Q: The target is a bacterial antibiotic biosynthesis monooxygenase.

Target sequence: MIVRTWIGRAPQENADAYVSFLEGKVFKDIRDINGYHGAYVLRRLINGNNDVEFLVITFWKSMEAIHKFAGDDPTVAIVEDEARALLSTFDEHVKHYDVLYSPGSIKK

Starting binder: QRPKFLLKAALAAVRRLKENPNNERARANFERLRDYLIRYAERYGDELILRFAEGVTAYAYYDYSESEKIAQEAYDEILASQ

Folding the sequences together gives this model.
Amino acid sequence: MIVRTWIGRAPQENADAYVSFLEGKVFKDIRDINGYHGAYVLRRLINGNNDVEFLVITFWKSMEAIHKFAGDDPTVAIVEDEARALLSTFDEHVKHYDVLYSPGSIKK
Amino acid sequence: QRPKFLLKAALAAVRRLKENPNNERARANFERLRDYLIRYAERYGDELILRFAEGVTAYAYYDYSESEKIAQEAYDEILASQ
């Protein structure tokens, strides 16, 4: 199991629209990719500038599955034009982590 | 197909810019959303999205209270279409 992580920041007035975009389009588009195992979208407020930080975590069976989603260089973030309009800043590159422990692994 | 998720953000952004007309971040956010919607309308020949974008732009910069109503009516029509 591999986790793909990405950070973006949006003005607070865009935050609900960004979550709706993720739920209504991005996660719908990827839900049927073989080897995709779900996502978390995490949020925190950033002091001082009224931005909201999003941490998007996607779960994958393997790097092979991620290559099917992300192409030849899987470290390059896929940032849609809609997302670019809603975000003030975002990661151009993602990080991948091997999952060494998970609460759900016992039931496999 | 239509960027419905961005329309609510654009309405909120223009209202924030009207409340804070000298705030560079508020202006940048509104203009980024506006530019996306104009490009979308031009690319797909979408007159309703264009009307919305023109309405919020006029409201932002021309102190024309009817322009907010025009933008809201276009928004409501967009949401009522599939």
């Amino acid at each position: 199991m591999i986790v793909r992580t990405w950070i973006g920041r949006a003005p607070q007035e865009n935050a609900d629209a960004y979550v709706s975009f993720l739920e209504g389009k991005v996660f719908k588009d990827i839900r049927d990719i073989n080897g995709y195992h779900g996502a978390y979208v995490l949020r925190r407020l950033i002091n001082g500038n009224n931005d909201v930080e999003f941490l998007v975590i996607t779960f994958w069976k393997s790097m092979e599955a991620i290559h099917k989603f992300a192409g030849d260089d899987p470290t390059v973030a896929i940032v849609e034009d809609e997302a670019r309009a809603l975000l003030s800043t975002f990661d151009e590159h993602v990080k991948h982590y091997d999952v060494l422990y998970s609460p759900g692994s016992i039931k496999k | 197909q239509r960027p419905k998720f961005l329309l609510k953000a654009a309405l909120a952004a223009v209202r924030r810019l009207k409340e804070n007309p000298n705030n560079e971040r508020a202006r940048a956010n509104f203009e980024r959303l506006r530019d996306y919607l104009i490009r979308y309308a031009e690319r797909y020949g979408d007159e309703l999205i264009l009307r919305f974008a023109e309405g919020v732009t006029a409201y932002a910069y021309y102190d024309y209270s009817e322009s907010e109503k025009i933008a809201q009516e276009a928004y409501d029509e967009i949401l009522a279409s599939q």

A: All structures and binding effects described here are computed rather than measured.

Q: The first trial is Ala12→Leu in the binder's first helix, where alanine only grazes target Glu13. What happens?

A: Predicted binding is essentially unchanged, so the starting design remains the current lead. Leucine does rest against target Glu13, but that added contact seems to bring no net benefit.

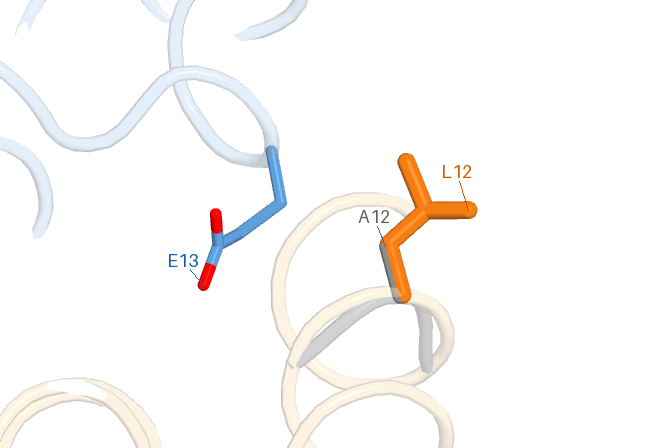
Ala12→Leu beside target Glu13, with the old side chain gray, the new one orange and the target blue. Only one of the repeated predictions is pictured each time, with dashes for its possible hydrogen bonds; a bond that most other predictions lack is treated as absent in the text.

Q: In the binder's second helix, Asn29 lies against target Pro11 and hydrogen-bonds to target Glu13 and Asn14. What does Asn29→Ser do?

A: It is predicted to impair binding. No reliable bound structure emerges, but serine may be too short to reach both of the amide's hydrogen-bond partners.

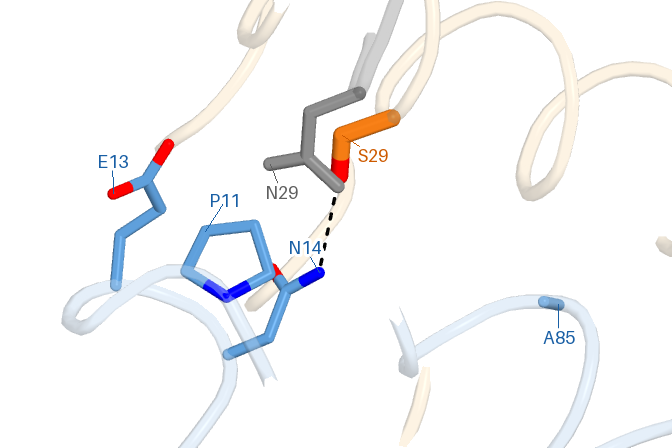
Asn29→Ser with target Pro11, Glu13 and Asn14.

Q: Binder Arg32, on the same helix, touches target Ala85 and hydrogen-bonds to the target backbone at Ala85 and Leu87. How about Arg32→Asp?

A: The variant underperforms in silico, and its placement is uncertain. Arginine can donate hydrogen bonds to backbone carbonyls, a job that short, negatively charged aspartate probably cannot take over.

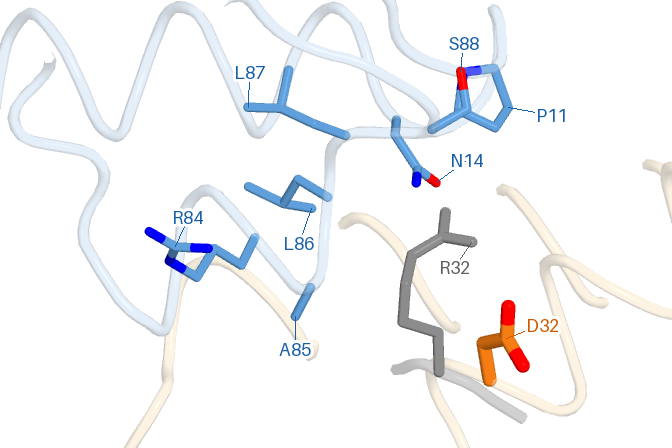
Arg32→Asp near target Ala85, Leu86 and Leu87.

Q: And Phe5→Tyr/Ala53→Leu? The first-helix phenylalanine covers target Ser20, Phe21 and Gly24, while the third-helix alanine has no consistent target contact.

A: Together they are predicted to impair binding. Without a dependable model of the complex, an effect of the new hydroxyl cannot be separated from an effect of leucine on the binder's fold.

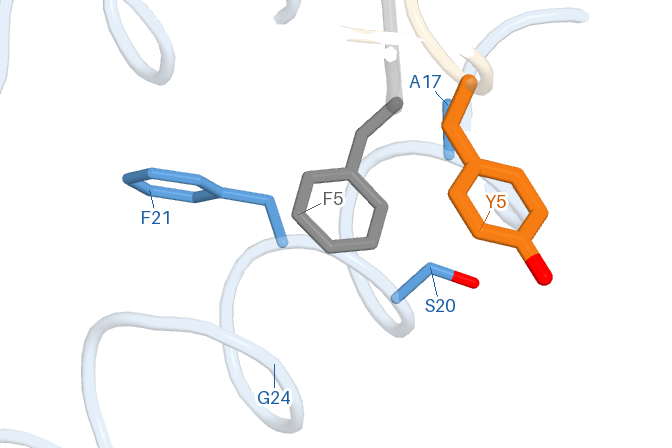
Phe5→Tyr with target Ser20, Phe21 and Gly24.

Q: Binder Leu33 sits in the second helix against target Ala85. How does Leu33→Tyr fare?

A: It underperforms badly in silico. Its contacts are unresolved, though a larger ring with a polar tip may fit poorly where leucine meets the target's small methyl group.

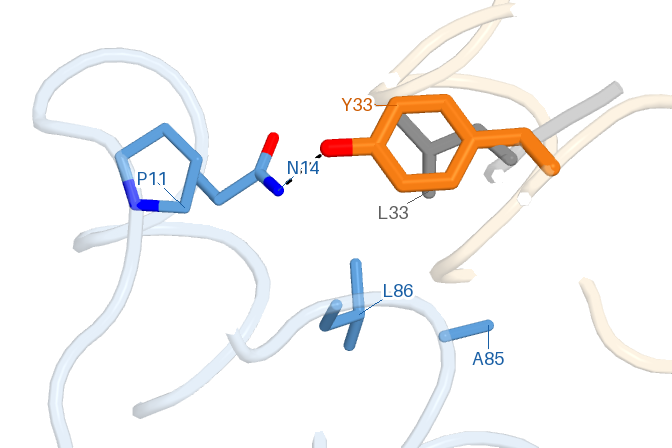
Leu33→Tyr near target Ala85 and Leu86.

Q: Phe5→Tyr/Asn29→Leu alters both the ring over target Ser20, Phe21 and Gly24 and the amide bonded to target Glu13 and Asn14. What follows?

A: This pair is predicted to impair binding severely, with no trustworthy bound arrangement. Leucine's side chain cannot form asparagine's hydrogen bonds, which would fit the earlier serine result, but neither change is isolated here.

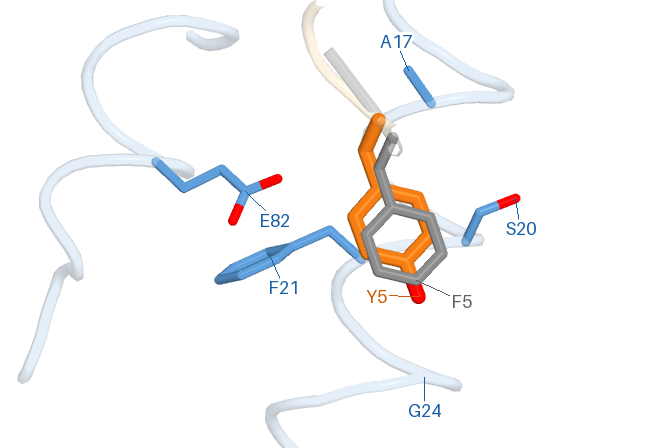
Phe5→Tyr near target Ser20, Phe21, Gly24 and Glu82.

Q: What about Arg25→Gln? This second-helix arginine touches target Asn49 and forms a salt bridge with target Asp51.

A: It is predicted to improve binding, and the variant becomes the current lead. Glutamine keeps no regular target contact, but binder Pro3, Leu6 and Ala12 gain packing against target Glu82, Ala85 and Glu13, respectively. Giving up the salt bridge may let the first helix settle closer.

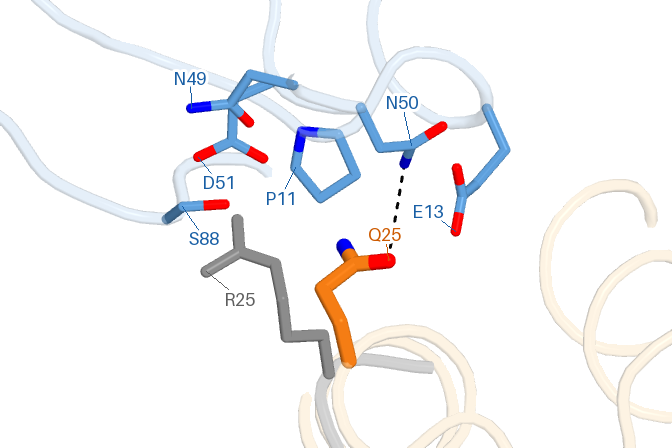
Arg25→Gln with target Asn49, Asn50 and Asp51.

Q: With Gln25 carried forward, binder Arg32 still touches target Ala85 and bonds to its backbone. What does Arg32→Asp do in this setting?

A: It underperforms the current lead by a wide margin in silico. The binder cannot be placed with confidence, and loss of a long hydrogen-bond donor is again a plausible cause.

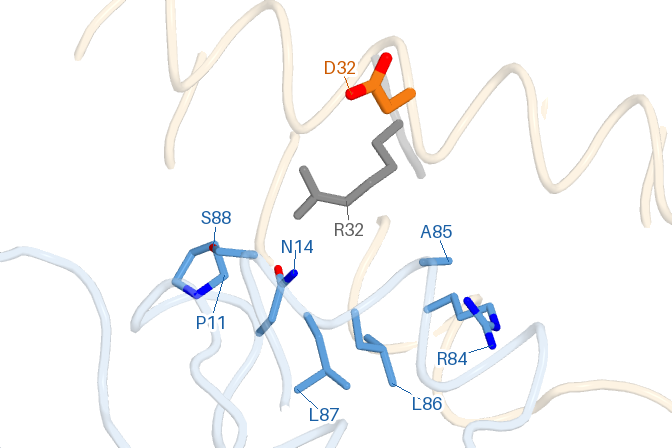
Arg32→Asp laid onto the earlier design's pose, near target Ala85 and Leu87.

Q: Binder Arg16, in the first helix, touches target Asn50 and forms a salt bridge with target Glu13, which the binder's second-helix Ala26 just brushes. How does Arg16→Glu/Ala26→Tyr compare?

A: It is predicted to impair binding greatly, leaving the contacts uncertain. Glutamate could repel target Glu13 and tyrosine could crowd it, so either or both may be responsible.

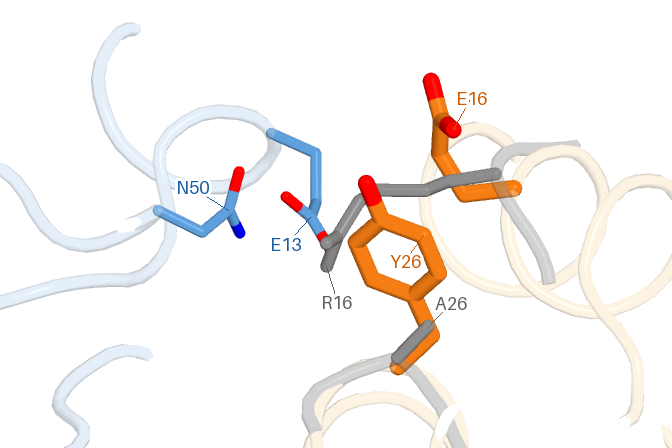
Arg16→Glu/Ala26→Tyr with target Glu13 and Asn50.

Q: Arg32→Gln puts a neutral amide in place of the arginine bonded to the backbone of target Ala85. What is the result?

A: The design underperforms heavily in silico and has no well-defined bound position. Since glutamine and aspartate both fare poorly, the site probably depends on arginine's reach, positive charge or hydrogen-bond geometry.

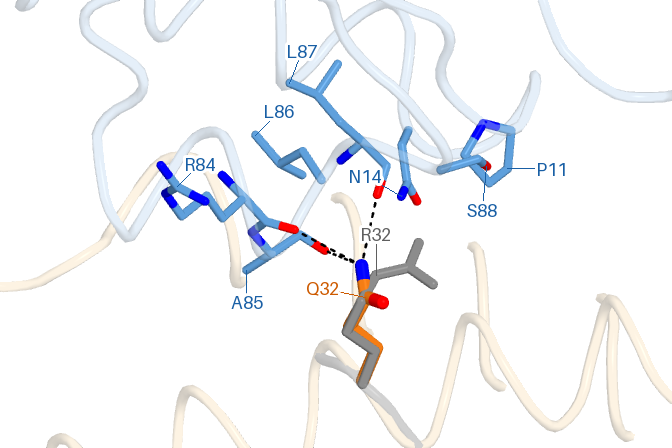
Arg32→Gln beside target Ala85, Leu86 and Leu87.

Q: In the binder's first helix, Leu6 contacts target Glu82, Ala85 and Leu86, and binder Ala12 meets target Glu13. What about Leu6→His/Ala12→Tyr?

A: The combination is predicted to impair binding sharply. No reliable complex shows why, but polar histidine may suit the leucine's site poorly, and tyrosine may need more room than alanine leaves.

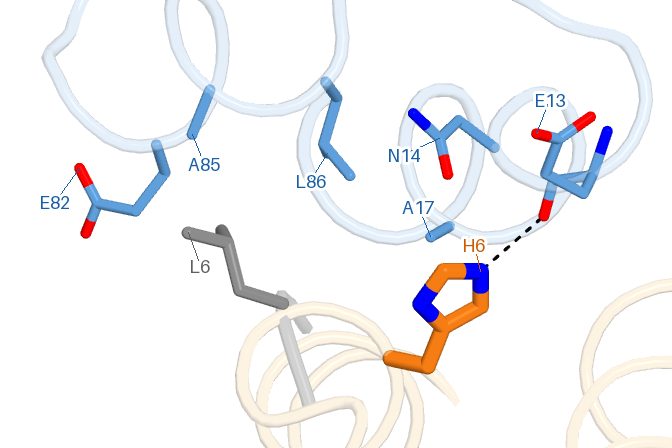
Leu6→His with target Glu82, Ala85 and Leu86.

Q: Binder Gln25 has no persistent partner on the target. How does Gln25→Tyr do?

A: In silico, it underperforms by a large margin. Its bound geometry is uncertain, and the contacts offer no explanation. A position without a target contact is evidently not always free to vary.

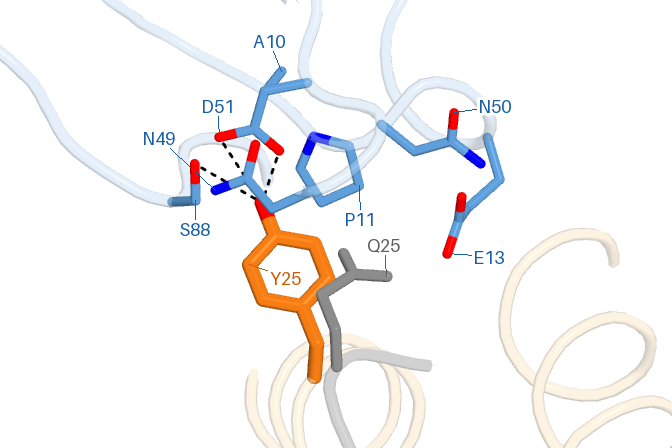
Gln25→Tyr near target Pro11, Asn49 and Asp51.

Q: And Lys4→Leu/Leu33→Asp? The first-helix lysine skims target Glu82, and the second-helix leucine rests on target Ala85.

A: These changes are predicted to impair binding strongly, and give no dependable structure. Burying aspartate's charge against a methyl group would probably be costly, although replacing the lysine may also contribute.

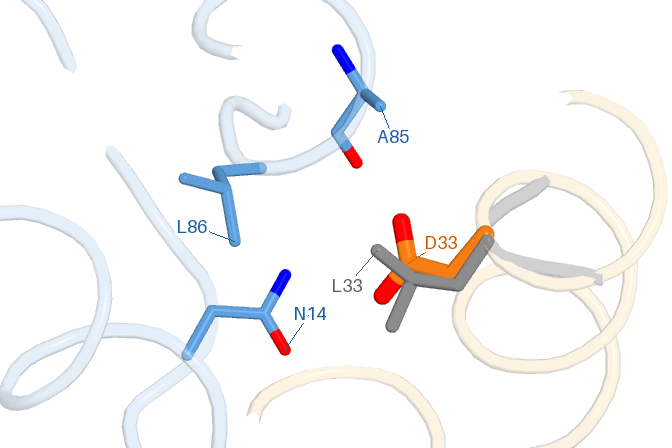
Leu33→Asp laid onto the earlier design's pose, near target Asn14, Ala85 and Leu86.

Q: Leu6→Val shortens the side chain lying against target Glu82, Ala85 and Leu86. What happens?

A: This variant outperforms the current lead in silico and replaces it. Valine keeps the contacts with target Glu82 and Leu86. Binder Lys8 now reaches target Ala17 and binder Leu33 reaches target Leu86, while binder Phe5 leaves target Gly24. A smaller nonpolar group may allow the helices to seat more favorably.

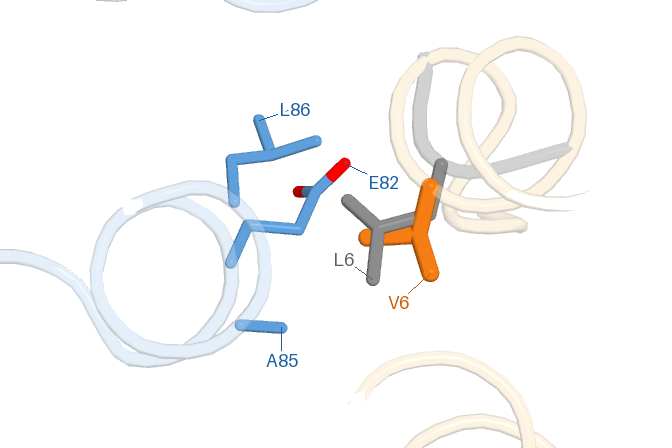
Leu6→Val with target Glu82, Ala85 and Leu86.

Q: The current lead now carries Val6 and Gln25, and its Ala12 sits against target Glu13. What does Ala12→Leu do here?

A: This time it is predicted to impair binding. Leucine still meets target Glu13, but binder Lys8 loses target Ala17. Bulk that the starting design tolerates may now nudge the helix away.

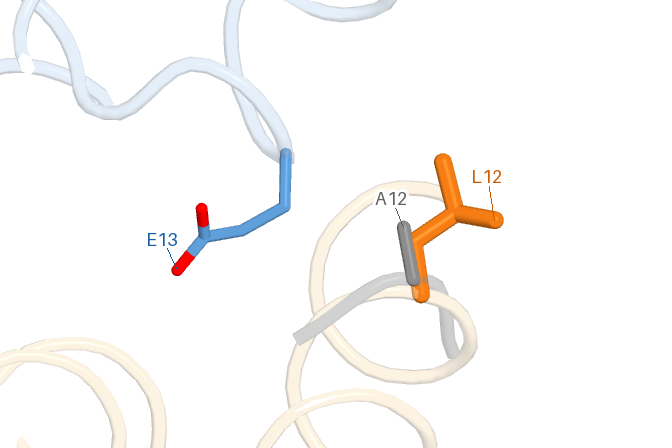
Ala12→Leu next to target Glu13.

Q: Binder Phe5 now lies on target Ser20 and Phe21, while Asn20, in a binder loop, makes no lasting contact. How does Phe5→Tyr/Asn20→Asp fare?

A: It roughly matches the current lead in silico and is not carried forward. Tyrosine keeps both contacts and adds packing and a backbone hydrogen bond with target Glu82, while the aspartate has no stable partner. Binder Leu33 loses target Leu86, so gains and losses may cancel.

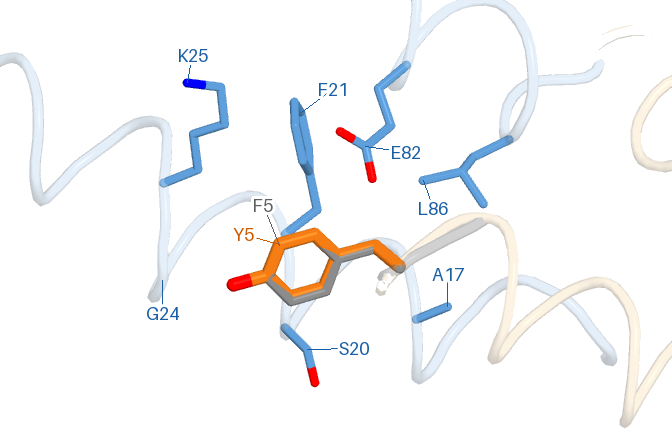
Phe5→Tyr with target Ser20, Phe21 and Glu82.

Q: What about Phe5→Tyr/Tyr64→Glu? It changes the same ring over target Ser20 and Phe21, plus a binder loop residue with no regular target contact.

A: The pair is predicted to improve binding, and both changes enter the current lead. The new tyrosine lies on target Ser20 and Phe21, and the glutamate finds no steady partner. These contacts do not explain the gain, and neither change can be credited alone.

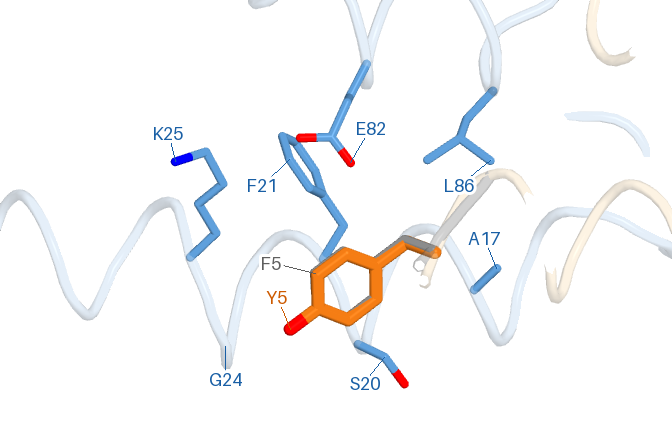
Phe5→Tyr beside target Ala17, Ser20 and Phe21.

Q: With binder Tyr5 on target Ser20 and Phe21, and binder Val6 on target Glu82, what does Tyr5→Asn/Val6→His do?

A: It markedly underperforms in silico. Asparagine touches target Ala17 instead, while histidine meets target Glu82 and Leu86 and bonds to the former's backbone. Binder Pro3, Lys8 and Ala12 all lose their packing. Shrinking one side chain while enlarging its neighbor may tilt the first helix, at a cost the new bond cannot repay.

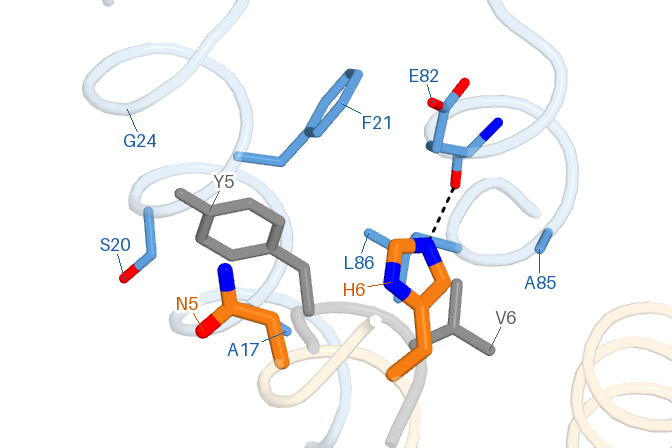
Tyr5→Asn/Val6→His with target Ala17, Ser20, Phe21, Glu82 and Leu86.

Q: Binder Pro3, in the loop before the first helix, rests against target Glu82. How about Pro3→His?

A: That change is predicted to impair binding. Histidine hardly reaches target Glu82, although binder Tyr5 gains contact with it. Proline's compact, rigid ring may be better at holding this end of the binder in place.

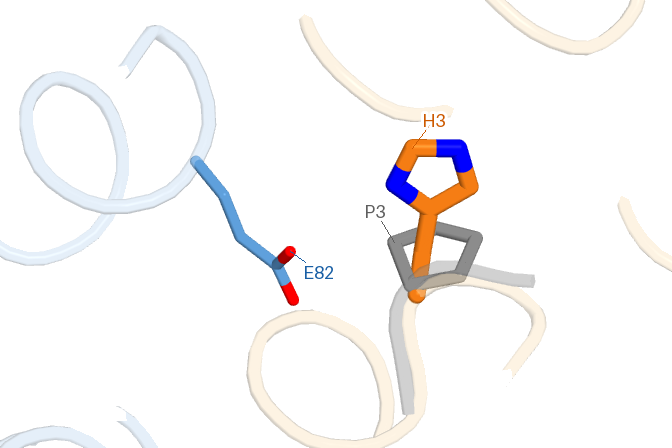
Pro3→His beside target Glu82.

Q: Which design is best overall?

A: The one carrying Phe5→Tyr/Leu6→Val/Arg25→Gln/Tyr64→Glu. It far outperforms the starting design in silico, and its interface is predicted with confidence.

Final binder: QRPKYVLKAALAAVRRLKENPNNEQARANFERLRDYLIRYAERYGDELILRFAEGVTAYAYYDESESEKIAQEAYDEILASQ

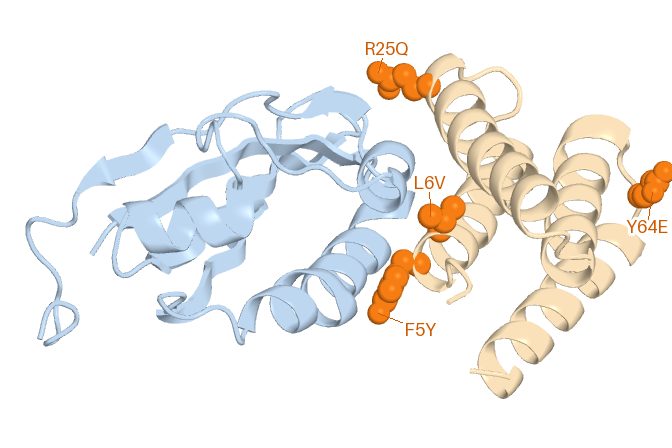
The final complex, with the target pale blue, the binder pale orange and side chains that differ from the start as orange spheres.

Q: What does this target want from a binder?

A: The predictions favor two helices that combine close packing with specific polar contacts. On the binder's second helix, they favor Asn29's amide for bonding to target Glu13 and Asn14, and a long donor, binder Arg32, for the target backbone at Ala85 and Leu87. Nonpolar binder Leu33 covers target Ala85 and Leu86. Binder Tyr36 lies over target Asp81, Glu82 and Ala85, though no trial varies it.

Along the first helix, the favored pattern is an aromatic ring at binder position 5 over target Ser20 and Phe21, compact valine at 6 and the nearby loop proline at 3 against target Glu82, and small alanine at 12 beside target Glu13. Binder Arg16 pairs with that same glutamate, although its importance is never isolated. Binder Lys8 and Ala9 add packing against target Ala17 and Asn14.

The predictions disfavor shortening binder Asn29 or Arg32, placing tyrosine at binder position 25 or 33, and adding bulk at 12 once alanine there packs against the target. Acidic residues at binder positions 16 and 33 are suspect, on the evidence of paired changes only. Overall fit appears to count for more than any added contact: at binder position 25, glutamine with no target partner is favored over arginine with a salt bridge.